Mutating an antibody Fv against a STAS domain

The binder covers a β-strand of the target, together with neighboring helices and the C-terminal tail. The target is a STAS domain-containing protein from Paracoccaceae, and the binder is an antibody Fv. All structures and binding effects here are model predictions, not experimental findings.

Target: MVSGISLPENLDLGGASAFAEQLLGLRGENLGLDASAVQRLSGVGLEVLVAAALQWRADGKALEIIGWSEAALQALETLGASPSELFDEV

Starting Fv: VH: QVQLLESGGKLVKPGGSLRLSCAASGFTSDVSQDIWIRQAPGKGLEWISYIGFDEDLKIYADSLMGRFTISRDNAKNSLYLQMNSLRTEDTAVYYCARYEVGPGKVINGGPRSDHWGQGTLVTVSS VL: DIVMTQSPLSLPVTPGEPASISCRSSQSLLDVFGKNYLEWYLQKPGQSPQLLIYLASRRASGVPDRFSGSGSGTDFTLKISRVEAEDAGVYYCMQNLRFPFTFGGGTKVEIK

Folding the sequences together gives this model.
Amino acid sequence: MVSGISLPENLDLGGASAFAEQLLGLRGENLGLDASAVQRLSGVGLEVLVAAALQWRADGKALEIIGWSEAALQALETLGASPSELFDEV
Amino acid sequence: QVQLLESGGKLVKPGGSLRLSCAASGFTSDVSQDIWIRQAPGKGLEWISYIGFDEDLKIYADSLMGRFTISRDNAKNSLYLQMNSLRTEDTAVYYCARYEVGPGKVINGGPRSDHWGQGTLVTVSS
Amino acid sequence: DIVMTQSPLSLPVTPGEPASISCRSSQSLLDVFGKNYLEWYLQKPGQSPQLLIYLASRRASGVPDRFSGSGSGTDFTLKISRVEAEDAGVYYCMQNLRFPFTFGGGTKVEIK
Repeated sequence: MVSGISLPENLDLGGASAFAEQLLGLRGENLGLDASAVQRLSGVGLEVLVAAALQWRADGKALEIIGWSEAALQALETLGASPSELFDEV
Repeated sequence: QVQLLESGGKLVKPGGSLRLSCAASGFTSDVSQDIWIRQAPGKGLEWISYIGFDEDLKIYADSLMGRFTISRDNAKNSLYLQMNSLRTEDTAVYYCARYEVGPGKVINGGPRSDHWGQGTLVTVSS
Repeated sequence: DIVMTQSPLSLPVTPGEPASISCRSSQSLLDVFGKNYLEWYLQKPGQSPQLLIYLASRRASGVPDRFSGSGSGTDFTLKISRVEAEDAGVYYCMQNLRFPFTFGGGTKVEIK
């Protein structure tokens, strides 16, 4: 059971633009993202996540992503996602 | 010298309700991942709930779904656990724990709990 | 749920000798980014737990370098190179990769 802002089921061409607009509206605040519902994640979706990570850092705000679905993790592996593009070493 | 201090643990009858508080002091950032963990007498540790960087991201152990609610009020430097419909198996010492994260960080995954309170005992018994 | 299994359940140790504690998970704790989401905690008698190791091998602040964590995937080990009297207590591993976060059953280290 989870509440908060969720990544959409489809973080691909069909959902990435709408989610990017949602994130822009949430700038200026610390933010938690629930990744458990993701079923599809494409290169465009990954670019949205990378851009968000860069923007929250530039804003001096904190961002967490938690609860990655198995489908999302498989997609990130297939896309060759780099931890340094997304996450800080803490 | 950071500190977490739980309070509110007491004897409660089955079916009752109780609110635990966790007062935080000495932390320099209000960006944190916070959890509640419990330990039944003579038993191991059990994670119960998580609250993330914003106060709306909340996650609970499935076995407790619907009965407990985590919340945090950063203006009061306090974390809470509202416990409803209590059962005898909820008898435990309840700990709050915190990972303090600096501003401008982007992190993955679950909490690294650097700081723990002393615990507060909840006893559920007729 | 990911089941965390520790061995041994009890470990009597002579001061100055090494100690080793095993933790196995029912699923891999290695994410696609190469991080193992495994933590070690010590609960000394009468105290709350304290974090020793995070991400399988990284020591938390203030933890002596006689403690080390190793392993990957499903098999993890906590080693104490030279046990001291203050190391007595119950050691727990915990995974924080997937909800619900789960602990091992604990290993009681006793000084003999």

H: and L: mark the antibody's heavy and light chains, each numbered sequentially, and unprefixed residues belong to the target. Initially, CDR-H3 pairs its backbone with L63 and I65 on the strand, H:Q33 and H:Y50 hydrogen-bond to E64, and L:K35 and L:R58 form salt bridges with E89 in the tail. The starting Fv is the first running best.

1. The predicted call on H:G102P is reduced binding. The CDR-H3 glycine only grazes A62, and proline makes no steady contact. H:R112 also loses its hydrogen bond to the V90 backbone, suggesting that the rigid ring disturbs the wider loop.

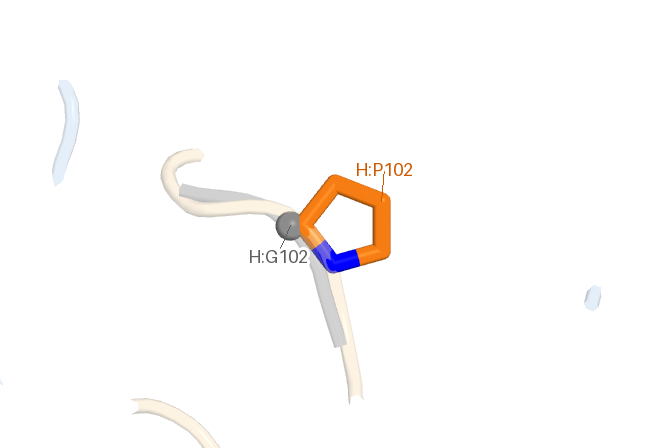
H:G102P, with no target residue close enough to draw; close-ups show old side chains in gray, new ones in orange and target residues in blue. These views use one predicted model apiece and draw its polar contacts as dashes; only those that persist from model to model count as bonds in the text.

2. The affinity of H:G52P + H:G104A + L:F99M is estimated to be far below that of the running best. No reliable pose emerges. Originally, H:G52 lies near E64, H:G104 skims R57 and G60 through A62, and L:F99 rests on I66 and G67. The glycine sites may lack room, but no single mutation can be blamed.

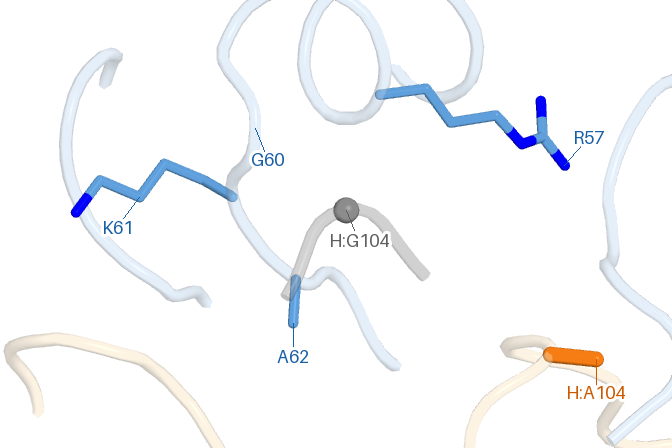
H:G104A overlaid on the earlier pose, with R57, G60, K61 and A62.

3. In the model, L:V32I seems binding-neutral. This CDR-L1 side chain trades L73 for L76 while keeping E77, so the helix appears to accept either branched hydrophobe. New heavy-chain contacts with M1 and L31 bring no net gain, and valine stays.

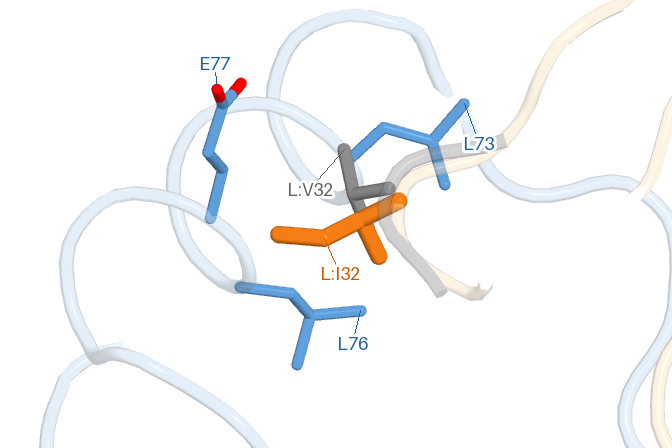
L:V32I with L73, L76 and E77.

4. For H:D56G + H:K58T + H:Y99R, the prediction is enhanced binding. In CDR-H2, H:G56 gives up the aspartate's backbone hydrogen bond with G4, while H:T58 forms one with S3, which lysine only brushed. In CDR-H3, H:R99 turns a glancing contact with V90 into a hydrogen bond to its backbone. Better pairing with both ends of the target may explain the gain, though the credit is shared. This mutant becomes the running best.

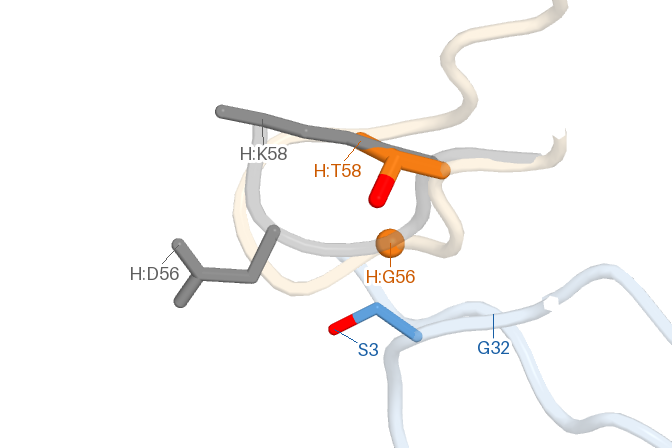
H:D56G + H:K58T with S3 and G32, the old binder overlaid on the new pose.

5. The H:L57T + H:G104L + H:K105L mutant is estimated to bind far more weakly, and has no dependable pose. In the running best, H:L57 leans on G32, H:G104 bonds backbone to backbone with G60, and H:K105 does so with L63 while lying against D88 and V90. Leucine might crowd the glycine site or forfeit lysine's attraction to the acidic tail.

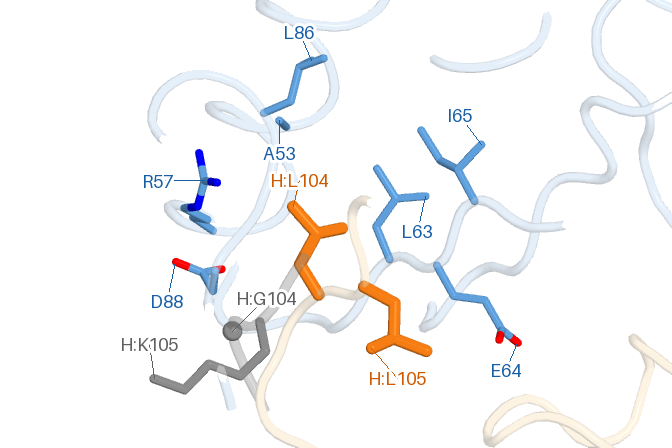
H:G104L + H:K105L overlaid on the earlier pose, with R57, L63, D88 and nearby residues.

6. H:E55N + H:T58L + H:K105W seems to hurt predicted binding badly. H:55 makes no steady contact either way, and H:L58 retains the S3 bond. H:W105 keeps L63 and V90 but loses D88, while CDR-L1 loses L73 and A81. A bulky, neutral ring may suit the acidic tail poorly, although this mutation is not isolated.

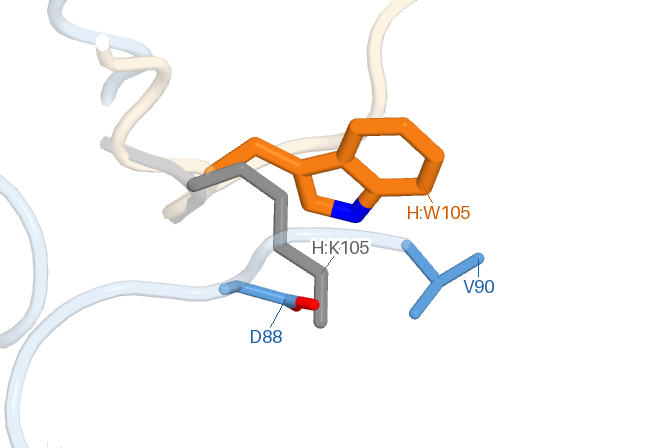
H:K105W with D88 and V90.

7. The computed call on H:L57K + H:G109A + L:F101Y is sharply reduced binding. The complex cannot be placed with confidence. Beforehand, H:L57 touches G32, H:G109 pairs with the I65 backbone, and L:F101 sits against I66. Added charge or bulk along these strands could interfere, but the effects cannot be separated.

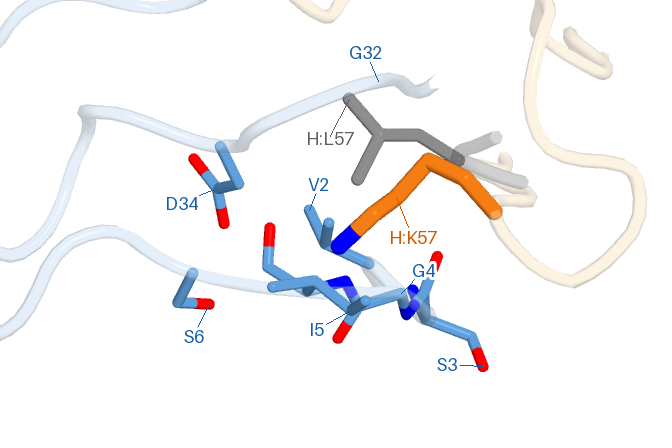
H:L57K overlaid on the earlier pose, with V2 through S6, G32 and D34.

8. The affinity of H:G109P is estimated to be much lower than that of the running best. Glycine's backbone bond with I65 gives way to a faint contact with I66, and CDR-L3 loses contacts with S36 and I66. Proline has no amide hydrogen and restricts the backbone, so it probably both breaks the pairing and distorts the loop.

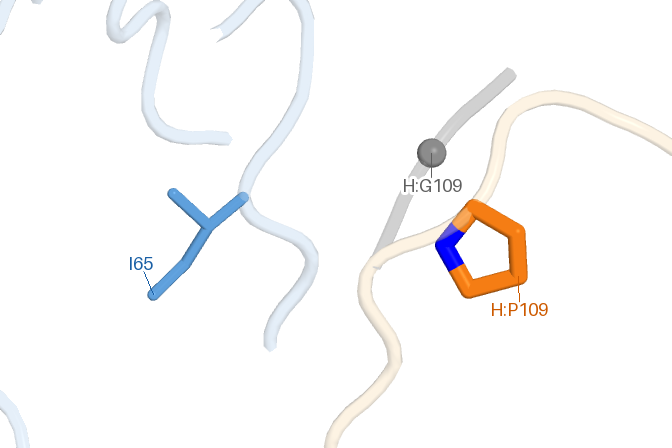
H:G109P with I65.

9. H:V106Y seems to hurt binding severely in the model. Valine nestles among A53, R57, L63 and F87 and hydrogen-bonds to D88 through its backbone. Tyrosine reaches L86 but loses A53 and the D88 bonds, and the L:K35 salt bridge with E89 disappears. The ring is probably too large for this pocket and dislodges the tail.

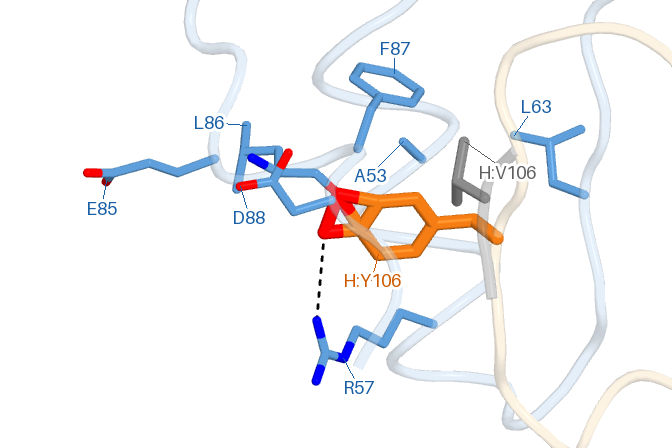
H:V106Y with A53, R57, L63, L86, F87 and D88.

10. For H:N108T + L:F99Y, the predicted call is stronger binding. H:T108 keeps asparagine's W68 hydrogen bond and F87 contact, and bonds to the I65 backbone as H:G109 lets go of it. In CDR-L3, L:Y99 stays against V2 and G67 and adds hydrogen bonds to D34 and S36. Both new hydroxyls plausibly help by finding polar partners, and the pair joins the running best.

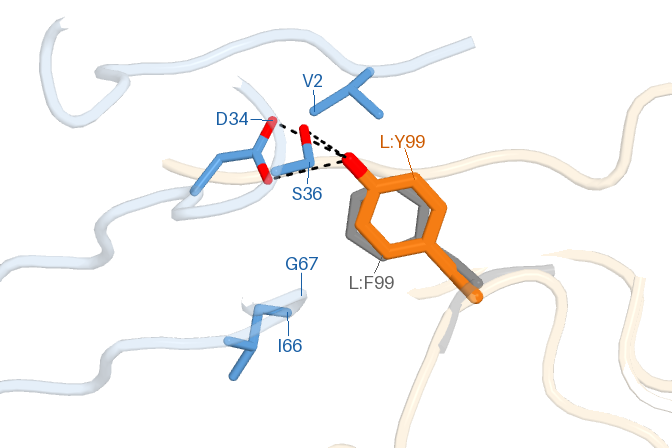
L:F99Y with V2, D34, S36, I66 and G67.

11. The H:Y50R + H:G52H + H:I107Q mutant has a far lower estimated affinity, with no trustworthy pose. All three original residues lie at E64: H:Y50 hydrogen-bonds to it, H:G52 grazes it, and H:I107 presses against it and V90 while pairing with L63 and I65. Crowding or burial of polar groups may be responsible.

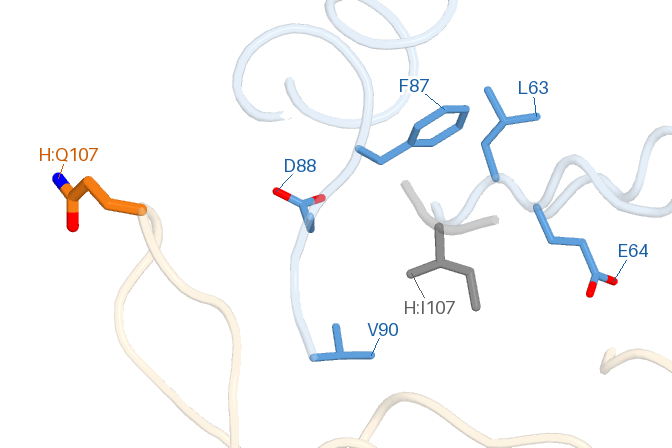
H:I107Q overlaid on the earlier pose, with L63, E64, F87, D88 and V90.

12. H:Y50K + L:L97Q seems to leave predicted binding about the same. Lysine replaces tyrosine's hydrogen bond to E64 with a salt bridge but gives up I66, perhaps an even trade. In CDR-L3, glutamine loses leucine's marginal contact with G67. Neither mutation is kept.

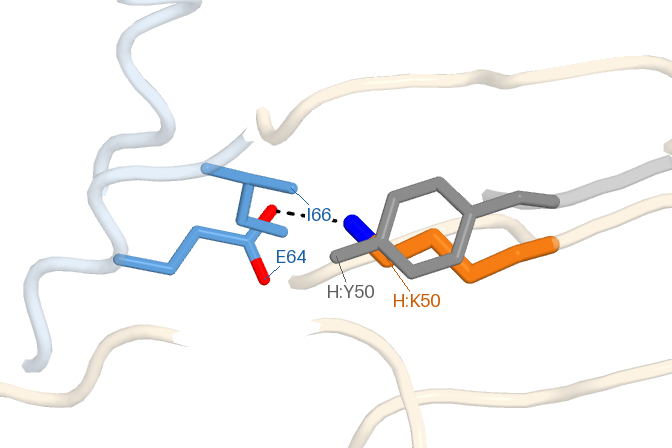
H:Y50K with E64 and I66.

13. The prediction for H:Y50F + H:F53Y + H:V106I is greatly reduced binding. H:F50 keeps I66 but has no hydroxyl for E64. H:Y53 loses L31, and H:I106 loses R57 while retaining the D88 bonds. An unsatisfied E64 or a tight pocket at H:106 could each contribute.

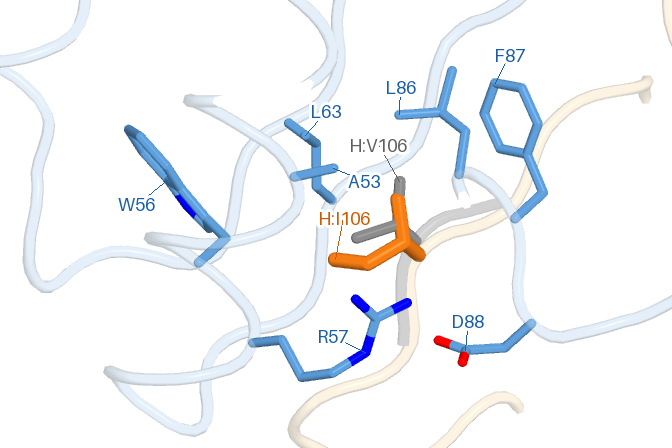
H:V106I with A53, W56, R57, L63, L86, F87 and D88.

14. The affinity of L:L97Y is estimated to be higher than that of the running best. Leucine hardly reaches G67, whereas tyrosine settles against L73. The added hydrophobic contact with this helix likely outweighs H:I59 losing I66. This single mutation is carried forward.

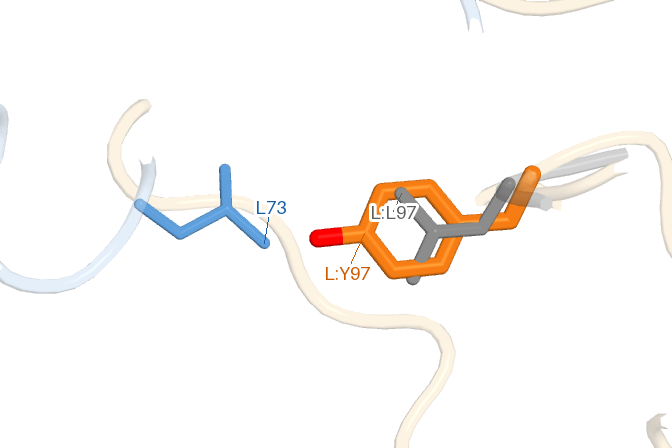
L:L97Y with L73.

15. H:F53K + H:G102S seems to hurt modelled binding greatly. The mutant yields no credible pose. H:F53 had covered N30 and A62 through E64, while H:G102 only skirted A62. Losing the broad aromatic face is a plausible cause, but serine could also disturb CDR-H3.

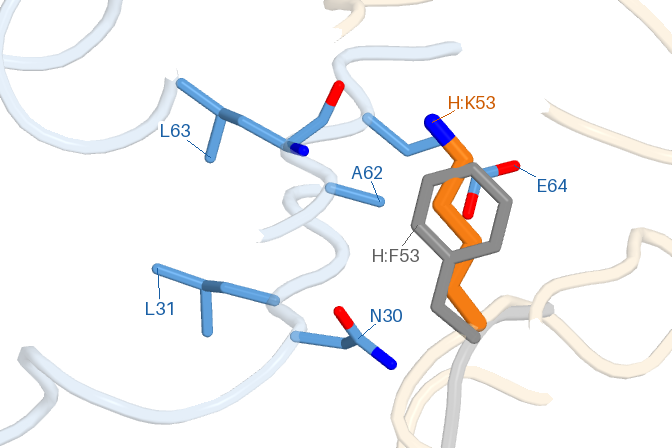
H:F53K with N30, L31, A62, L63 and E64.

The overall best is mutant 14, carrying H:D56G + H:K58T + H:Y99R + H:N108T + L:L97Y + L:F99Y. It is predicted to bind far better than the starting Fv, and its modelled interface is confident.

Final Fv: VH: QVQLLESGGKLVKPGGSLRLSCAASGFTSDVSQDIWIRQAPGKGLEWISYIGFDEGLTIYADSLMGRFTISRDNAKNSLYLQMNSLRTEDTAVYYCARREVGPGKVITGGPRSDHWGQGTLVTVSS VL: DIVMTQSPLSLPVTPGEPASISCRSSQSLLDVFGKNYLEWYLQKPGQSPQLLIYLASRRASGVPDRFSGSGSGTDFTLKISRVEAEDAGVYYCMQNYRYPFTFGGGTKVEIK

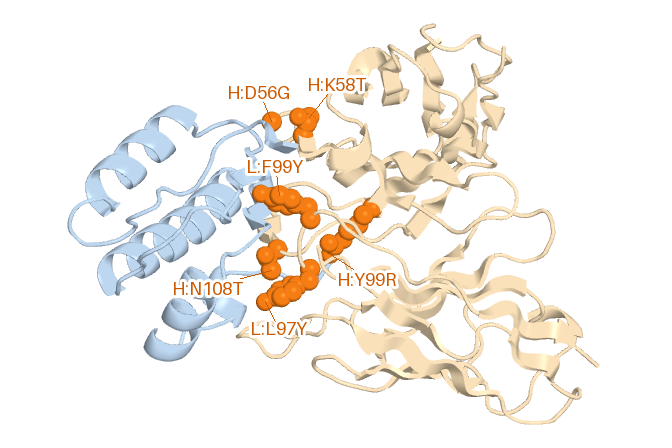
The final complex, with the target pale blue, the binder pale orange and side chains that differ from the start as orange spheres.

The predictions favor a binder that pairs CDR-H3 with the L63 to I65 strand and holds both ends of the target. At the core, they favor a compact valine at H:106, isoleucine at H:107, phenylalanine at H:53, and a side chain at H:50 that can bond to E64. Positive charges at H:105, L:35 and L:58 complement the acidic tail. Toward the edges, they favor tyrosine at L:97 against L73 and, as parts of combined mutations, tyrosine at L:99 facing D34 and S36, threonine at H:108 facing I65 and W68, and threonine at H:58 beside S3.

The predictions argue against proline at H:102 or H:109 and a large ring at H:106. Enlarging the glycines at H:52 and H:104, or replacing H:L57 or H:K105, also looks risky, though that evidence comes only from combined mutations.